Side-chain replacements in a nanobody against a bacterial DNA repair methyltransferase

The target is the inducible methylated-DNA--protein-cysteine methyltransferase of Bacillus subtilis.

Target sequence: METNKPTLYWSLLMFKDWNFYIASTLKGLVFVGSQNKPIEELFEWARKRFPGSLLVEDDDKLEPYAVEITQYLEGKRKNFTVPVEYAGTQFQLAVWNALCEIPYGQTKSYSDIANDINKPAAVRAVGAAIGANPVLITVPCHRVIGKNGSLTGYRGGFEMKTLLLDLEKRASSEMDVPH

Starting nanobody sequence: QVQLVESGGGLVQPGGSLRLSCAASGRTSGISSFYYMAWFRQAPGQGLEAVATISKDGKYKYYADSVKGRFTISRDNSKNTLYLQMNSLRAEDTAVYYCAAIESEFSDYDYWGQGTLVTVSS

Predicted starting complex, target first:
């Protein structure tokens, strides 16, 4: 008897010009969506990753996550304390954990990440895993850029990636007086 | 099987303009198959610097702070050509300029031209 399909709780996060969907299980945050994308982004992702799950709008359940993400977008939060529930292959999990080690306001290349997970020959696979990150912002794939400083792909798009990097640059400059 | 060839470099006075071109050749459906294309530059004794990036559909463009407002990246898919319009040139823009491309959205640049020299000098 198949009764272990999780419920995904979701909410639309709106803050100034920001709007994107976020979703969680009872265990933690599983999805942070792209800026200005419709809810179908979440539903299509959920169909693939959590087939048969129920999707329930619940602003109250998502509030702890929405609060921290909003504080980040305000430039007031650099580190997240809310739990993230990873749903992926062992390789993806290794990559996503390595992304979380990139400090606020700093960046790494794809090869840096491959080295961090002790798989230096796997740079292309690392790129694929970074692009598959379902939890934007909180799992900071926006902090991966090309060698020599070029912007490269981001699931949320160039505009969102640029906004997040600029936010972190500004906040880091204002707080380089010890914080 | 894809080759990128830059042209349009040369000697120009400060305040002048140049337009660089990057033609794609070989067995391909053209530059429209690349997710991103970009211009990089390398001044003598310096590291490689990303100058400008353009998305596949041309909708999104990114520029280094050092060139914003002076340089414009563009692409003409019908001519299989990427461009960099460089205006208000300065001595510090002197460098070898490289065209580069990514086939996959989430990777570093894999295809590189051989470069074209731009010298900004009185």
């Amino acid at each position: 008897m198949e009764t272990n399909k999780p419920t995904l709780y979701w909410s639309l996060l709106m803050f100034k010009d920001w709007n994107f969907y976020i979703a969680s299980t009872l265990k933690g945050l599983v999805f942070v969506g792209s800026q200005n994308k419709p809810i179908e982004e979440l539903f299509e992702w959920a169909r693939k990753r959590f087939p048969g799950s129920l999707l329930v709008e619940d602003d109250d359940k998502l509030e702890p996550y929405a609060v921290e993400i909003t504080q980040y977008l305000e430039g007031k939060r650099k580190n997240f304390t809310v739990p993230v529930e990873y749903a992926g292959t062992q390789f993806q999990l290794a990559v996503w954990n390595a992304l979380c080690e990139i400090p606020y306001g700093q960046t790494k290349s794809y090869s840096d990440i491959a080295n961090d997970i002790n798989k230096p020959a796997a740079v292309r696979a690392v790129g694929a895993a970074i692009g598959a990150n379902p939890v934007l912002i909180t799992v900071p794939c926006h902090r991966v850029i090309g060698k020599n400083g070029s912007l490269t792909g981001y699931r949320g798009g160039f505009e969102m990636k640029t906004l997040l990097l600029d936010l972190e640059k500004r906040a880091s400059s204002e707080m380089d007086v010890p914080h | 099987q894809v080759q990128l060839v830059e042209s349009g470099g040369g000697l120009v006075q400060p305040g002048g303009s140049l337009r660089l071109s990057c033609a794609a050749s070989g067995r391909t459906s053209g530059i429209s198959s690349f997710y991103y294309m970009a211009w990089f530059r390398q001044a003598p004794g310096q590291g490689l610097e990303a100058v400008a990036t353009i998305s596949k559909d041309g909708k999104y463009k990114y520029y280094a702070d050092s060139v914003k407002g002076r340089f414009t990246i563009s692409r003409d898919n019908s001519k299989n050509t990427l461009y960099l319009q460089m205006n208000s040139l300065r001595a510090e823009d002197t460098a070898v300029y490289y065209c580069a491309a990514i086939e996959s959205e989430f990777s570093d640049y894999d295809y590189w031209g051989q470069g074209t020299l731009v010298t900004v000098s009185s």

All structures and binding outcomes described here are computational predictions, and none comes from an experiment.

The first round makes I102R in the binder's CDR3 (numbering is sequential along each chain). The verdict on predicted binding is that it worsens. Ile102 rests against target Thr152, whereas the arginine variant has no reliable bound arrangement. A long, charged side chain may be hard to accommodate beside this target loop, and the starting design remains the parent.

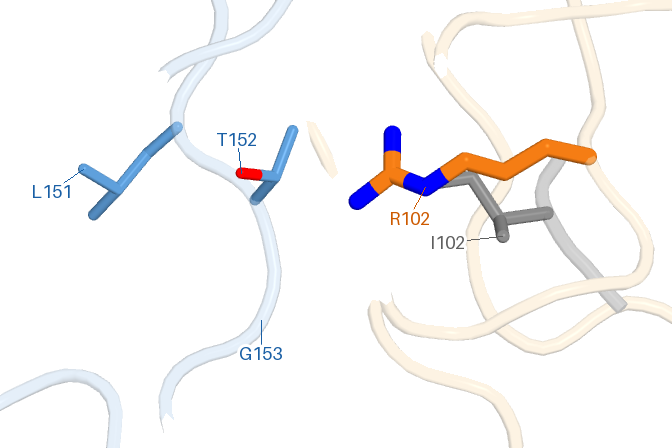
I102R beside target Leu151, Thr152 and Gly153, with the old side chain gray, the new one orange and target residues blue. In every panel, a dashed line is a polar contact in that particular model; the text follows the consensus of the predictions, so the two can differ.

The second round tests F106E, also in CDR3, which is predicted to reduce affinity. Phe106 lies against target Gly127 and Gly131 in a helix and Gly153 and Tyr154 in a loop. Glycines leave backbone exposed for a flat ring to cover. Glutamate would probably pay to shed water there, and the variant cannot be placed with confidence.

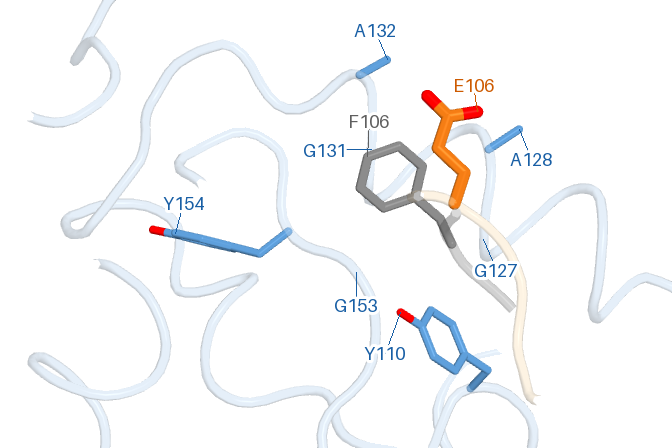
F106E among target Gly127, Gly131, Gly153 and Tyr154.

The outcome of K61P, in CDR2, is a predicted loss of target engagement. Lys61 has no persistent target contact, yet the proline variant lacks a dependable pose. Contacts do not explain this, although proline may distort the backbone between the binder's Tyr60 and Tyr62, both of which touch the target.

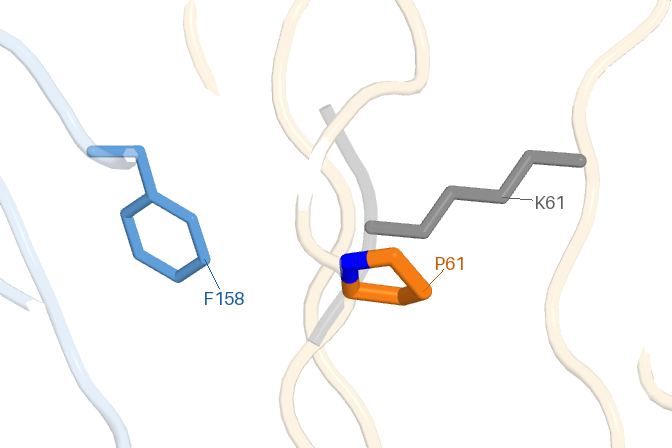
K61P shown with target Phe158.

In a word, the predicted effect of D108E in CDR3 is neutral. Asp108 hydrogen-bonds to the backbone of target Lys147. The longer glutamate keeps that bond, adds one to the backbone of target Tyr110 and leans on both residues. Binder Tyr36 and Tyr60, however, lose their packing with target Phe158 and Glu159, respectively, which may cancel the gain. The parent is unchanged.

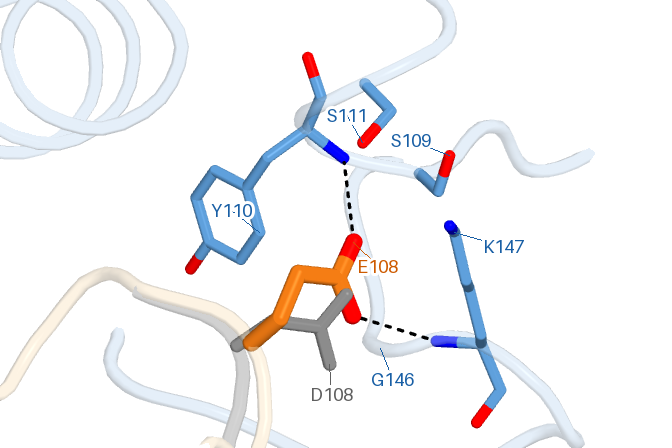
D108E near target Tyr110, Gly146 and Lys147.

F106N likely disfavors complex formation, according to the prediction. The ring that covers the target's glycines gives way to a small amide, and no convincing complex emerges. Since asparagine is uncharged, loss of the broad nonpolar surface would account for both this result and that of glutamate better than charge alone.

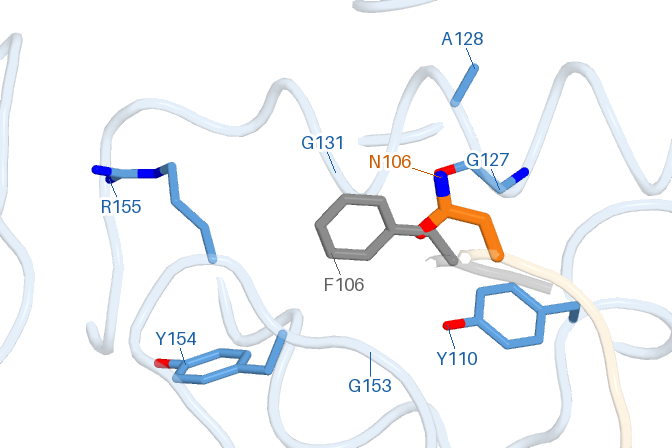
F106N with target Gly127, Gly131, Tyr154 and Arg155.

The sixth round combines two CDR3 replacements, S104N/D108E, and the verdict is slightly improved predicted binding. Asn104, like the serine before it, only grazes target Arg124. Glu108 keeps the backbone bond to target Lys147 and adds packing against Tyr110 and Gly146. D108E alone is neutral, which hints at a role for asparagine, but the two could act together. This variant becomes the parent.

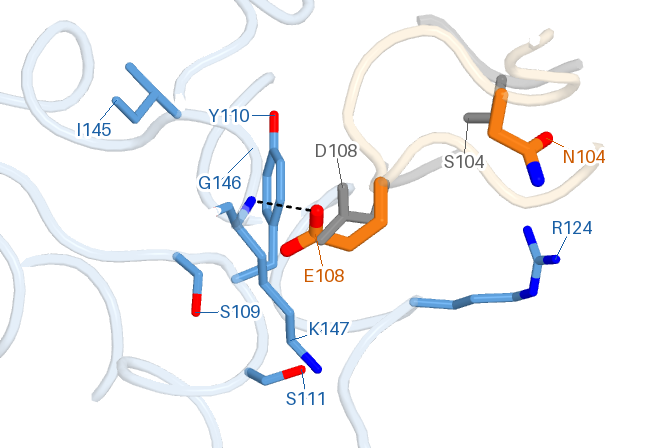
S104N/D108E with target Tyr110, Arg124, Gly146 and Lys147.

The reversion E108D is predicted to enhance affinity slightly. Aspartate gives up the contact with target Tyr110 while retaining those with Gly146 and the Lys147 backbone, so the extra reach appears unnecessary. The variant is carried forward and differs from the start only by S104N. This isolates a modest benefit of Asn104 that its glancing contact does not explain.

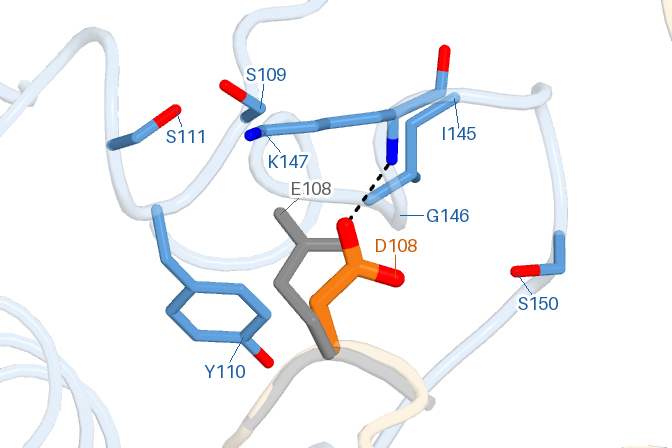
E108D beside target Tyr110, Gly146 and Lys147.

For predicted engagement of the target, the outcome of N104E is essentially no change. Glutamate turns a marginal contact with target Arg124 into a salt bridge. Elsewhere, binder Ala50 gains a backbone hydrogen bond with target Asn148 and packing against Gly149, and binder Thr53 meets target Leu151. The cost of desolvating the charges may offset their attraction. The parent keeps Asn104.

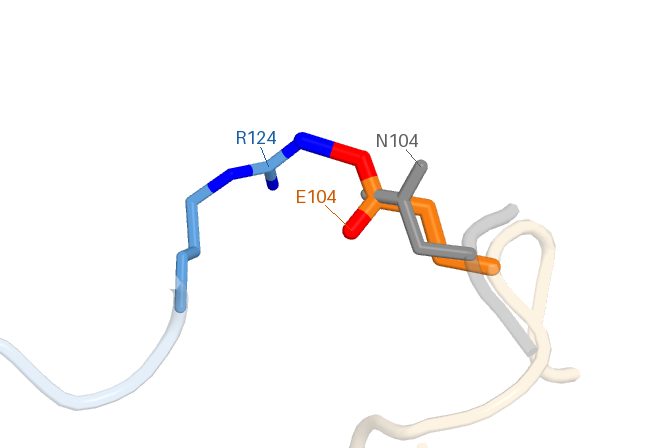
N104E shown with target Arg124.

Put briefly, the CDR3 pair S107L/Y109S is far worse for predicted binding. In the parent, Ser107 brushes target Tyr110 and Thr152, and Tyr109 sits against target Ser150. The variant has no trustworthy placement. Leucine may crowd the interface, or serine may remove useful aromatic support, but the effects cannot be separated and neither replacement is kept.

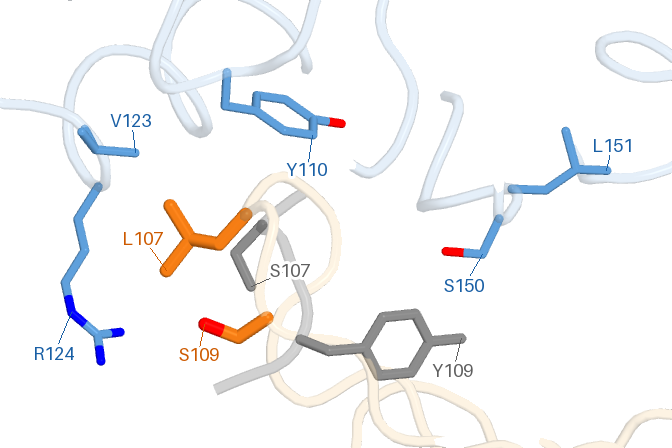
S107L/Y109S with target Tyr110, Arg124 and Ser150.

The tenth round introduces I102A, which is expected to favor complex formation strongly. Alanine gives up the isoleucine's contact with target Thr152 and makes no steady one of its own. Elsewhere, binder Tyr60 gains a hydrogen bond to the backbone of target Phe158, while binder Ala50 and Tyr62 gain packing against target Leu151 and Glu159, respectively. Binder Tyr36 loses its packing with target Gly153, Glu105 its backbone bond to that glycine, and Tyr109 its contact with target Ser150. A small side chain may let the binder settle closer to the helix bearing Phe158, which would also fit the poor result with arginine. This variant becomes the parent.

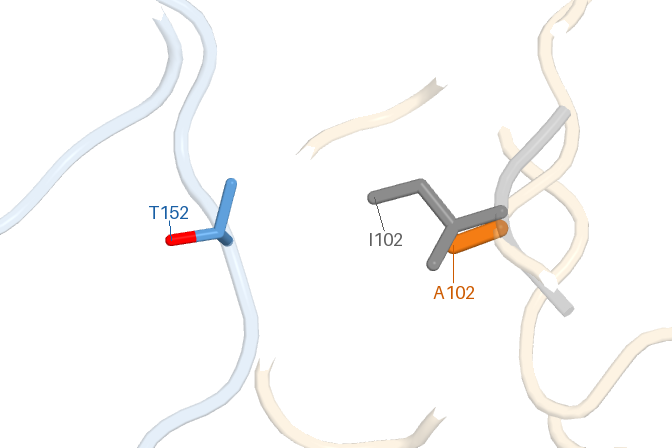
I102A shown with target Thr152.

The verdict on Y60L/E105Y, spanning CDR2 and CDR3, is greatly worsened predicted binding. Tyr60 lies against target Phe158 and hydrogen-bonds to its backbone and to Glu159, whereas leucine, lacking the ring and hydroxyl, scarcely reaches either. Tyr105 replaces a faint contact with target Gly153 by bonds to the backbones of Gly153 and Tyr154, and packs against both and Phe158. Among other rearrangements, binder Tyr62 loses its bond to target Thr162. The new loop contacts seem unable to make up for a looser hold on the helix, although neither replacement is tested alone.

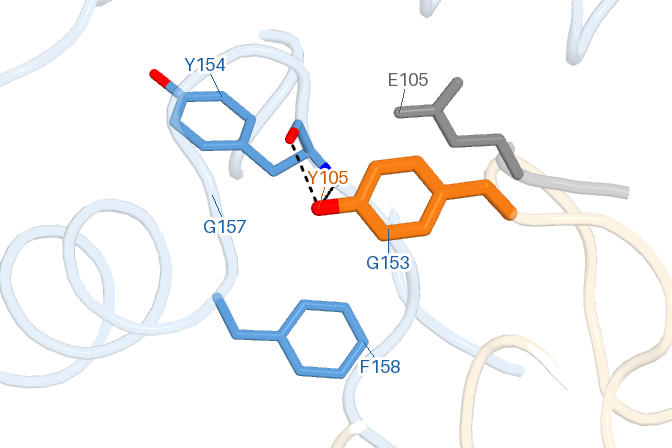
E105Y with target Gly153, Tyr154, Gly157 and Phe158.

Y36L/F106N, in CDR1 and CDR3 of the same parent, is computed to reduce affinity sharply. Leu36 preserves the tyrosine's contact with target Phe158, but Asn106 holds none of the ring's contacts with target Gly127, Gly131, Gly153, Tyr154 and Arg155. The binder shifts, and its Tyr35 bonds to the Phe158 backbone in place of Tyr60. The earlier F106N result points to the missing phenylalanine, though Y36L may contribute.

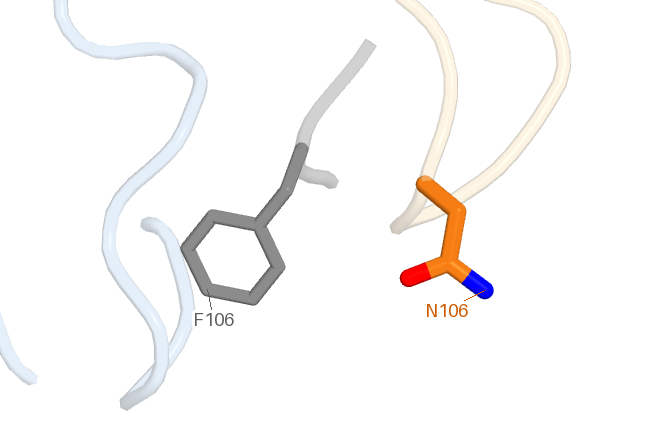
F106N with the old binder laid onto the new pose, where no target residue is near enough to be drawn.

The outcome of F106N alone in this parent is a large predicted loss of engagement. Without the ring spanning the target's helix and loop, no well-defined complex is obtained. This replacement is therefore damaging even with Tyr36 intact, and Ala102 does not make the ring dispensable.

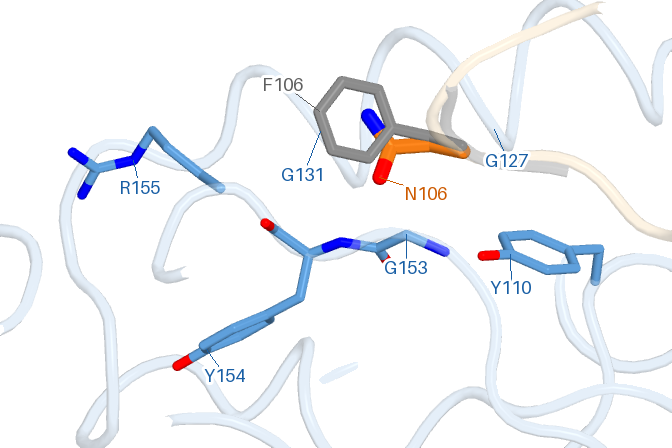
F106N among target Gly127, Gly131, Gly153, Tyr154 and Arg155.

In short, Y62E in CDR2 is far worse for predicted binding. Tyr62 nestles against target Leu151, Phe158 and Glu159 and hydrogen-bonds to Thr162, while the glutamate variant cannot be positioned reliably. Glutamate probably covers the nonpolar side chains poorly and may be repelled by Glu159, so the parent is retained.

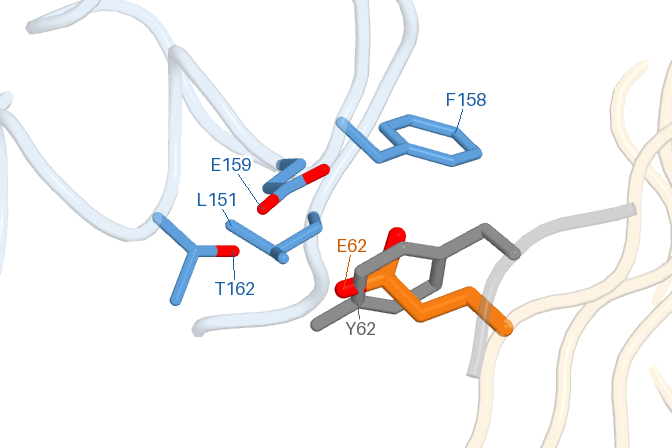
Y62E with target Leu151, Phe158, Glu159 and Thr162.

The best design overall is I102A/S104N, which has a confidently modelled interface and is predicted to bind far better than the starting nanobody.

Final sequence: QVQLVESGGGLVQPGGSLRLSCAASGRTSGISSFYYMAWFRQAPGQGLEAVATISKDGKYKYYADSVKGRFTISRDNSKNTLYLQMNSLRAEDTAVYYCAAAENEFSDYDYWGQGTLVTVSS

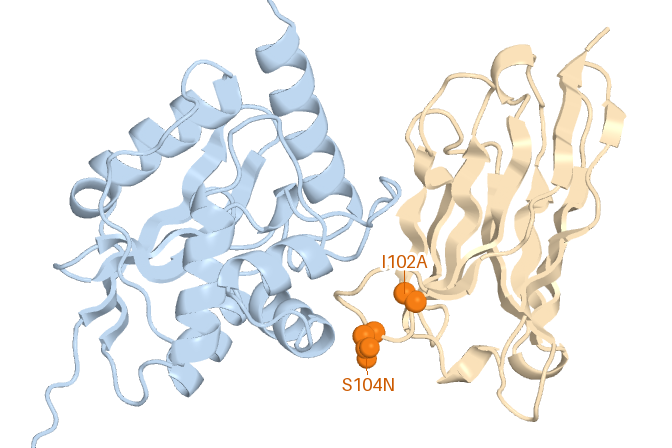
The whole final complex, with the target pale blue, the binder pale orange and the side chains changed by I102A/S104N as orange spheres.

The predictions favor a binder that brings aromatic side chains to two parts of this target. Binder Phe106 covers the glycine-rich surface around target Gly127, Gly131 and Gly153. Binder Tyr60 and Tyr62 combine packing with hydrogen bonds along target Phe158, Glu159 and Thr162, although the evidence for Tyr60 comes from a paired replacement. Around these, binder Tyr36 and Thr53 touch target Phe158, binder Tyr109 meets target Thr152, and the untested framework residues Phe40, Leu48, Ala50 and Trp112 line the target loop from Asn148 to Leu151.

Within CDR3, the predictions favor a small alanine at 102 and, more mildly, asparagine at 104, which in the final model hydrogen-bonds to target Arg124 beside a salt bridge from binder Glu103. Aspartate at 108 suffices to reach the backbone of target Lys147. They disfavor arginine at 102, polar or acidic replacements for Phe106, glutamate at 62, proline at 61 and the pairs S107L/Y109S and Y60L/E105Y. Preserving the aromatic contacts appears to matter more for predicted binding than adding polar ones.